# Tuning a minibinder against molybdopterin synthase

A tryptophan on one of the target's strands offered a binder two things: a broad aromatic face and a ring NH able to donate a hydrogen bond. It belonged to the catalytic subunit of molybdopterin synthase from Sulfurihydrogenibium, the target of an 89-residue minibinder. All structures and binding outcomes here were computed, not measured.

Target sequence: MIPQVYIGENWFSLDEVFNSYKNPLCGGVDIFIGVARSAPEDGDVEELHYEAYVSMAEKVINEIIQEAKEKFNIHHCVVHHRTGVVPVGVPSFLVVVWAGHRQEAFTGCRYVVDNVKARAPIWKKEVFKSGKSQWKES

Starting binder: MKVKELAKENGLDPDNFTLFVKQWEDENGEVNFIAALKSDGKFRAFLEDDFGIKLNEELKGLSDEEKVKVLAKKLGIKESEIVFRKSKI

In the starting model, side chains from four binder strands met a target surface that included this tryptophan, Trp123, along with Tyr53, Pro121 and Trp135. Each mutant was made from the running best binder, initially the starting design, and compared with it.

1. Phe20→Ile + Lys22→Met changed two residues on the binder's first strand. Phe20 had rested against the target's Trp123 and Trp135, while Lys22 had touched Trp123 and hydrogen-bonded to the target backbone at Lys117, Ala120 and Ile122. Predicted affinity decreased sharply, and the pair was dropped. No reliable bound arrangement emerged. Methionine cannot replace lysine's hydrogen bonds and isoleucine lacks a ring, so either mutation could have been responsible.

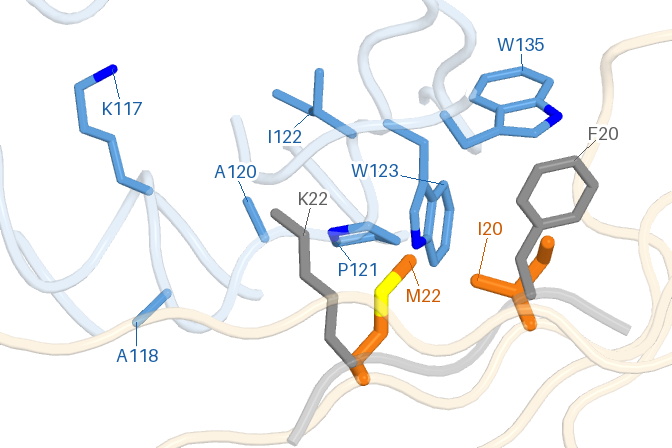
Phe20→Ile + Lys22→Met overlaid on the earlier pose, with old side chains gray, new ones orange and target residues, including Lys117, Trp123 and Trp135, blue. These views use one predicted model apiece and draw its polar contacts as dashes; a bond that most other predictions lack is treated as absent in the text.

2. Phe46→Trp enlarged a ring on the binder's third strand that had nestled against the target's Tyr53, Met56 and Pro121. This was expected to hurt badly, so phenylalanine stayed. The mutant could not be placed on the target with confidence, perhaps because the fused rings were too wide for the space.

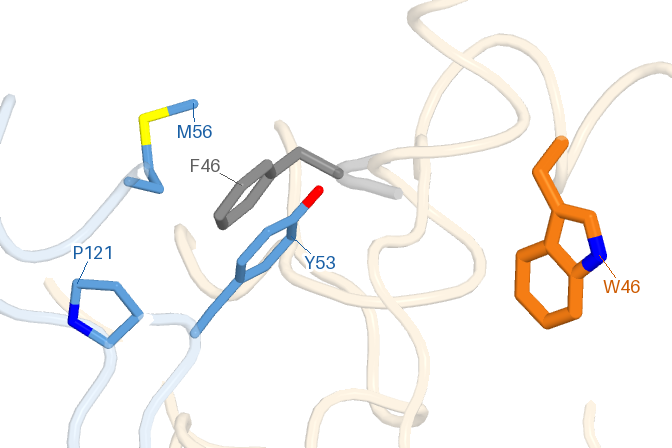
Phe46→Trp overlaid on the earlier pose, beside the target's Tyr53, Met56 and Pro121.

3. Phe43→Leu replaced another third-strand ring, which had contacted the target's Glu51, Ala52, Tyr53 and Trp123. Predicted affinity was essentially unchanged, and the mutation was not adopted. Leucine reached only Ala52 and Tyr53, suggesting that a smaller hydrophobic group could do most of this position's work.

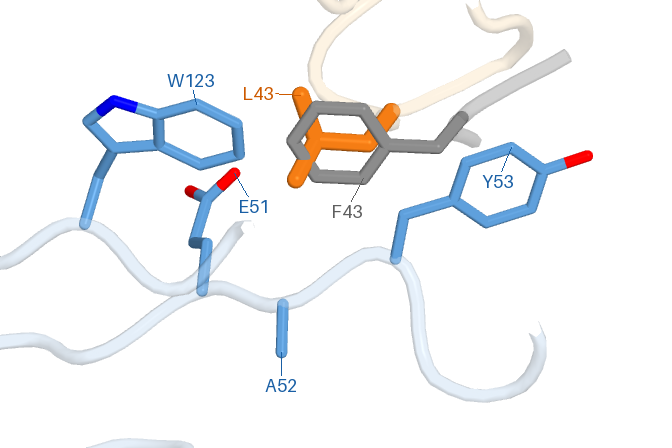
Phe43→Leu with the target's Glu51, Ala52, Tyr53 and Trp123.

4. Arg44→Phe altered the next binder residue, which had only grazed the target's Tyr53. Predicted affinity increased, and this mutant became the running best. Phenylalanine made equally little contact, so the interface did not explain the gain. It may have supported the binder's own strand better.

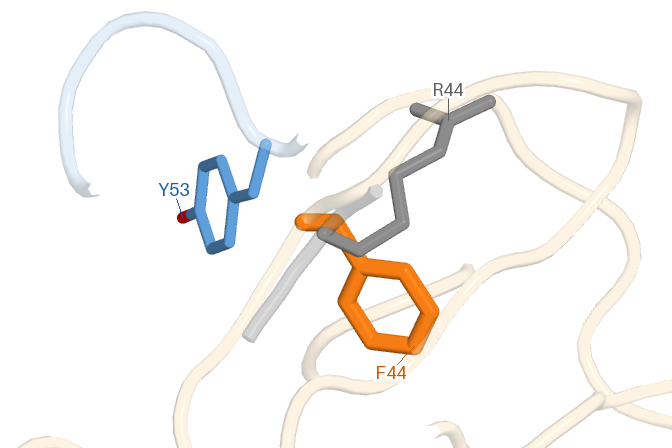
Arg44→Phe near the target's Tyr53.

5. Lys22→Asp shortened the binder side chain that had bonded to the target backbone at Lys117, Ala120 and Ile122, and reversed its charge. The mutation was expected to hurt and was discarded. Aspartate hydrogen-bonded to the target's Trp123 instead, while the binder's Arg85 took over the bonds to Ala120 and Ile122. That rearrangement suggested a cluster of backbone carbonyls suited to a positive donor, with arginine perhaps a partial substitute.

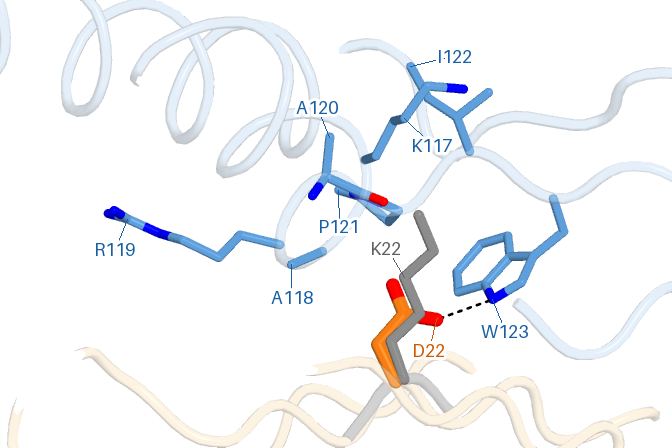
Lys22→Asp with the target stretch from Lys117 to Trp123.

6. Phe20→Gln put a polar amide where the binder's ring had met the target's Trp123 and Trp135. Predicted affinity decreased, leaving the running best as it was. Glutamine kept only the Trp123 contact, and the binder's Val83 also came away from Trp135. A flat hydrophobic ring probably matched the two tryptophans better.

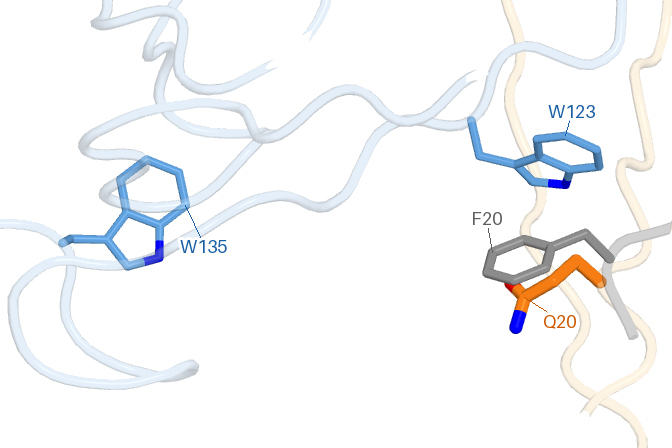
Phe20→Gln beside the target's Trp123 and Trp135.

7. Ala45→Leu added bulk to a third-strand residue that had scarcely reached the target's Tyr53. It was expected to hurt, and alanine stayed. Yet leucine touched the target's Tyr53 and Met56, and its backbone hydrogen-bonded to Tyr53. These added contacts did not account for the decline, though fitting the larger group may have strained its surroundings.

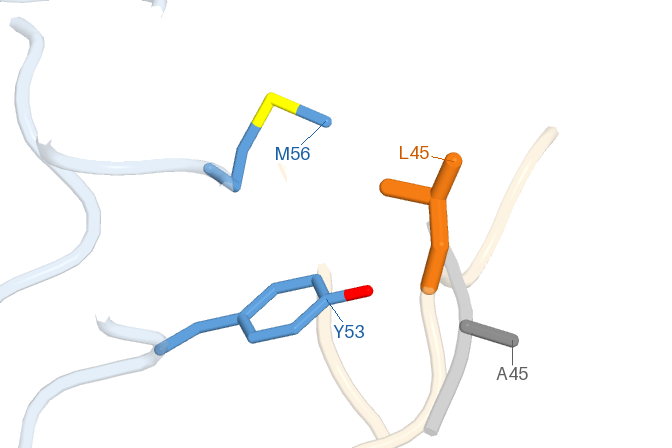
Ala45→Leu with the target's Tyr53 and Met56.

8. Ile34→Glu introduced a charge on the binder's second strand, where isoleucine had leaned on the target's Pro121. A large decrease in predicted affinity ruled it out. The model gave no dependable pose, plausibly because burying a carboxylate against a nonpolar proline ring would strip away water with little in return.

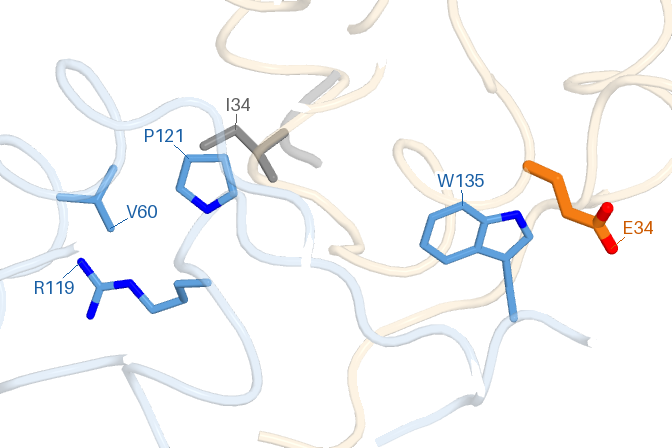
Ile34→Glu overlaid on the earlier pose, with the target's Val60, Arg119, Pro121 and Trp135.

9. Phe17→Pro + Ala45→Pro placed prolines in a binder loop and in the third strand. Phe17 had made no lasting target contact, and Ala45 had just brushed the target's Tyr53. Together they were expected to hurt, and neither was kept. Pro17 stayed clear of the target and Pro45 settled against Tyr53, but the binder's Phe46 lost the target's Tyr53 and Met56. Proline may have distorted the strand, although the loop mutation could also have contributed.

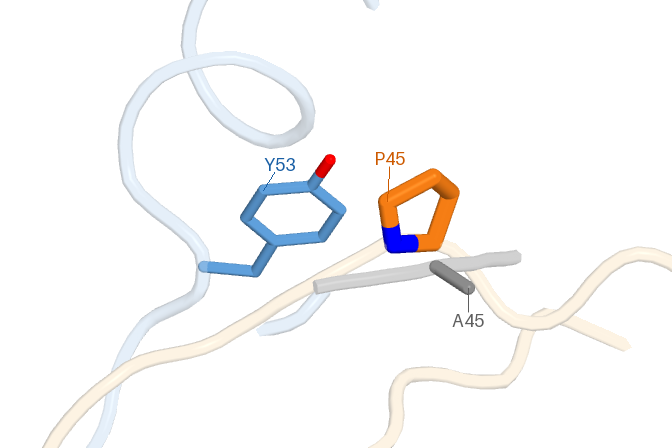
Ala45→Pro beside the target's Tyr53.

10. Trp24→Tyr + Phe46→Tyr exchanged two binder aromatics. Trp24 had lain against the target's Ala118 and Arg119, and Phe46 against its Tyr53, Met56 and Pro121. The pair was expected to help, and both entered the running best. The tyrosines preserved those contacts. Elsewhere, the binder's Lys22 gained a hydrogen bond to target Ser138, its Phe44 backbone gained one to target Tyr53, and its Asp49 formed a salt bridge with target Lys59. The binder may have seated better, but neither mutation could be credited alone.

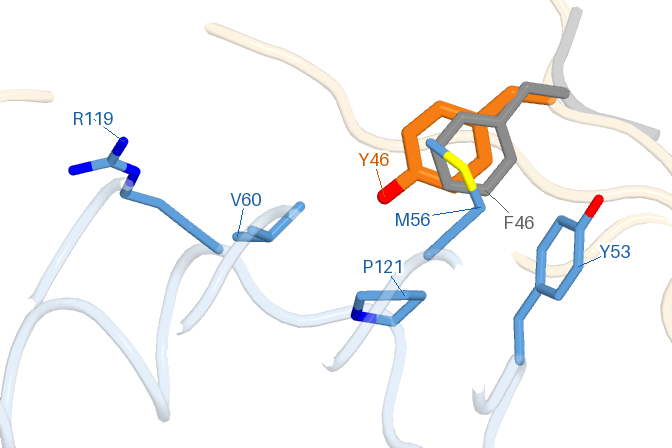
Phe46→Tyr among the target's Tyr53, Met56, Val60, Arg119 and Pro121.

11. Val83→Glu put an acid on the binder's fourth strand, where valine had touched the target's Trp135. Predicted affinity decreased, so valine remained. Glutamate still reached Trp135, but a charged group was probably a poorer partner for the largely nonpolar ring.

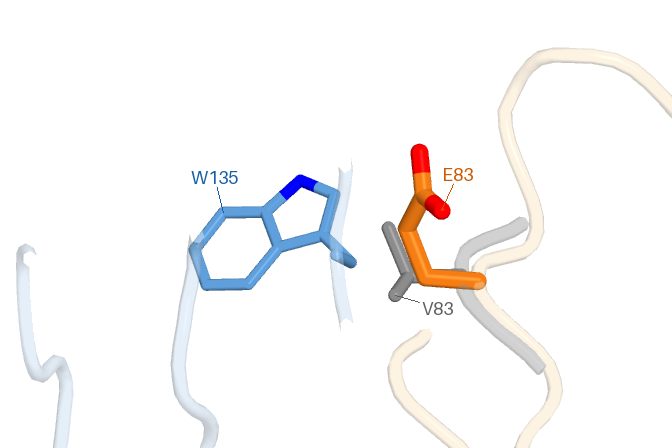
Val83→Glu next to the target's Trp135.

12. Tyr24→Trp + Ala45→Pro restored the binder's original ring against the target's Ala118 and Arg119, and replaced the alanine that skimmed target Tyr53. This combination was expected to hurt and was set aside. Trp24 kept the same partners and Pro45 pressed against Tyr53. However, the binder's Phe43 lost the target's Glu51 and Trp123, and its Phe44 lost the backbone bond to Tyr53. Those nearby losses cast suspicion on proline, though it was not tested alone.

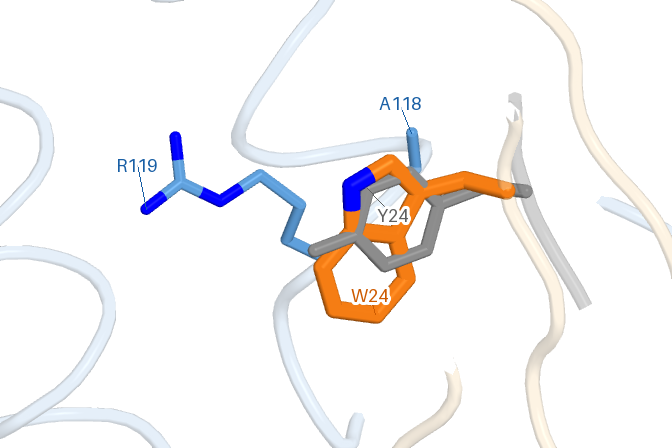
Tyr24→Trp with the target's Ala118 and Arg119.

13. Lys22→Val removed the binder amine that had bonded to the target's Ser138 and to its backbone at Lys117, Ala120 and Ile122. Predicted affinity decreased steeply, and lysine was retained. Valine hardly reached the target, and the binder's Tyr46 lost contact with target Pro121. A short nonpolar side chain presumably left the backbone carbonyls without a partner.

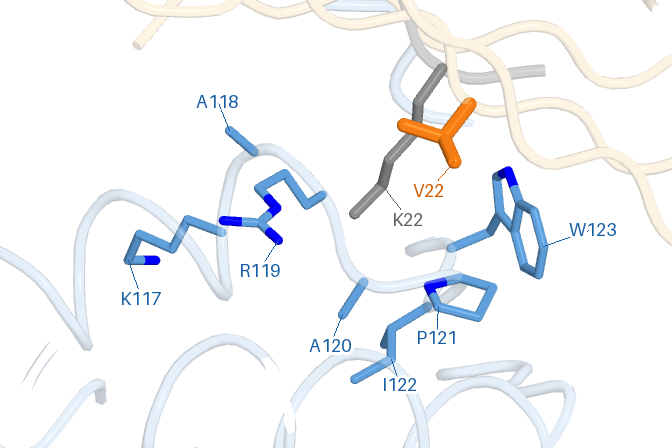
Lys22→Val with target residues Lys117 through Trp123.

14. Phe43→Pro replaced the binder ring that had spanned the target's Glu51, Ala52, Tyr53 and Trp123. The mutation was expected to hurt severely and went no further. Proline made no stable target contact, while the binder's Phe44 shifted onto Glu51 and Ala52 and lost its backbone bond to Tyr53. Since leucine had been tolerated here, a disrupted strand seemed a likelier cause than lost aromaticity.

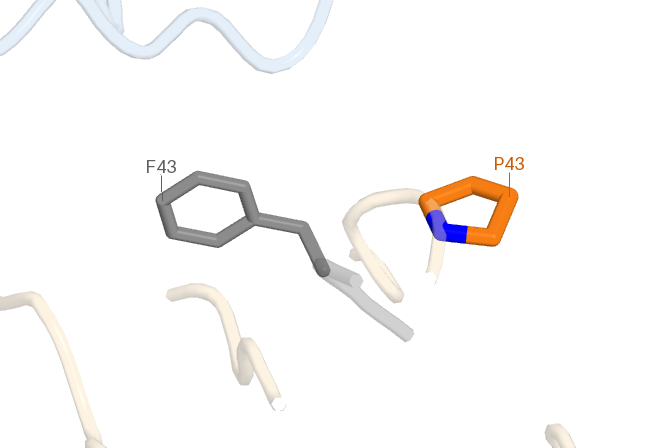
Phe43→Pro, with the old binder overlaid on the new pose and no target residue near enough to draw.

15. Lys38→Ile took the charge off a second-strand residue that had formed a salt bridge with the target's Glu51. Predicted affinity decreased greatly, and the running best stood. Isoleucine made only glancing contact with Glu51, and the binder's Phe44 lost its bond to target Tyr53. The charge pair had probably helped hold this edge of the interface in place.

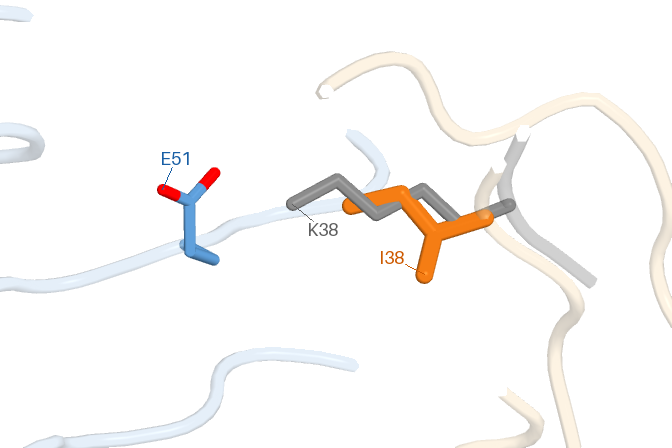
Lys38→Ile near the target's Glu51.

16. Ile34→Leu moved the branch point of a binder side chain that by now touched both Pro121 and Trp123 on the target. It was expected to hurt, so isoleucine stayed. Leucine kept both contacts, but the bond from the binder's Phe44 to target Tyr53 disappeared. Isoleucine's exact shape, or its stronger preference for strands, may have mattered.

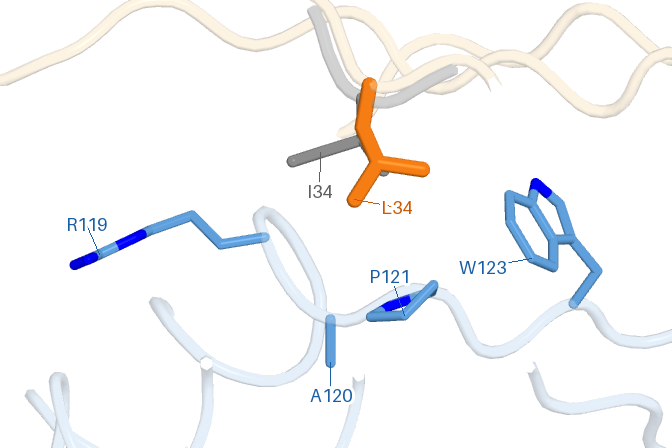
Ile34→Leu with the target's Arg119, Ala120, Pro121 and Trp123.

17. Arg85→Val shortened a fourth-strand residue that had lain along the target's Trp135 and Lys136 and hydrogen-bonded to the Trp135 backbone. Predicted affinity increased, making this the running best. Valine gave up that bond but still touched both residues, and the binder's Val21 gained a backbone hydrogen bond to target Trp123. Valine may have steadied the strand or relieved repulsion near the target's Lys136.

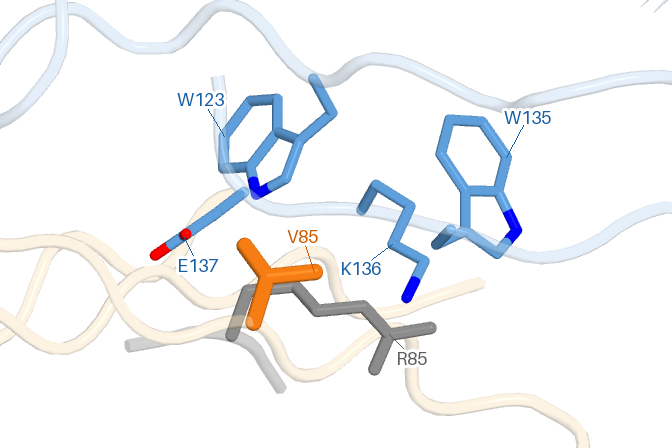
Arg85→Val with the target's Trp123, Trp135, Lys136 and Glu137.

The best design overall carried Trp24→Tyr + Arg44→Phe + Phe46→Tyr + Arg85→Val. Its predicted affinity was far higher than the starting binder's, and its interface was modelled with confidence.

Final binder: MKVKELAKENGLDPDNFTLFVKQYEDENGEVNFIAALKSDGKFFAYLEDDFGIKLNEELKGLSDEEKVKVLAKKLGIKESEIVFVKSKI

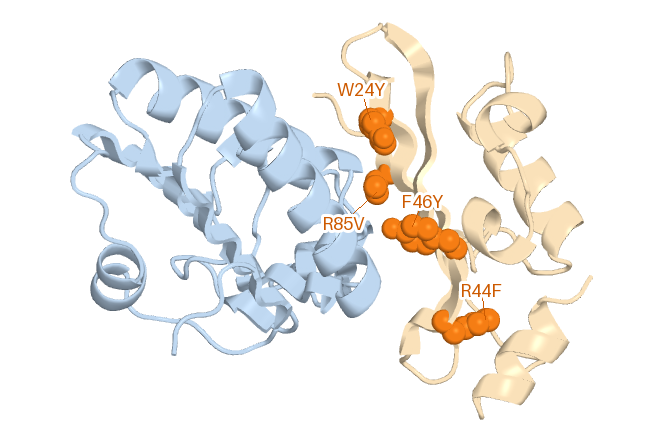
The whole final complex, with the target pale blue, the binder pale orange and side chains that differ from the start shown as orange spheres.

Against this target, the predictions favored a closely fitted hydrophobic surface with two positive anchors. The anchors were the binder's Lys22, reaching the target backbone at Lys117, Ala120 and Ile122, and its Lys38, paired with target Glu51. The surface matched binder Phe20 with the target's Trp123 and Trp135, binder Ile34 with target Pro121, and binder Val83 and Val85 with target Trp135. Binder position 43 accepted phenylalanine or leucine against the target's Ala52 and Tyr53. Tyrosines at binder positions 24 and 46 were favored as a pair, and phenylalanine was preferred to arginine at 44 for less clear reasons.

The predictions argued against removing either lysine, putting polar or acidic groups at binder positions 20, 34 or 83, and placing proline in the third strand, most clearly at 43. Shape seemed to matter even among hydrophobic residues: leucine at 34 or 45 and tryptophan at 46 all decreased predicted affinity.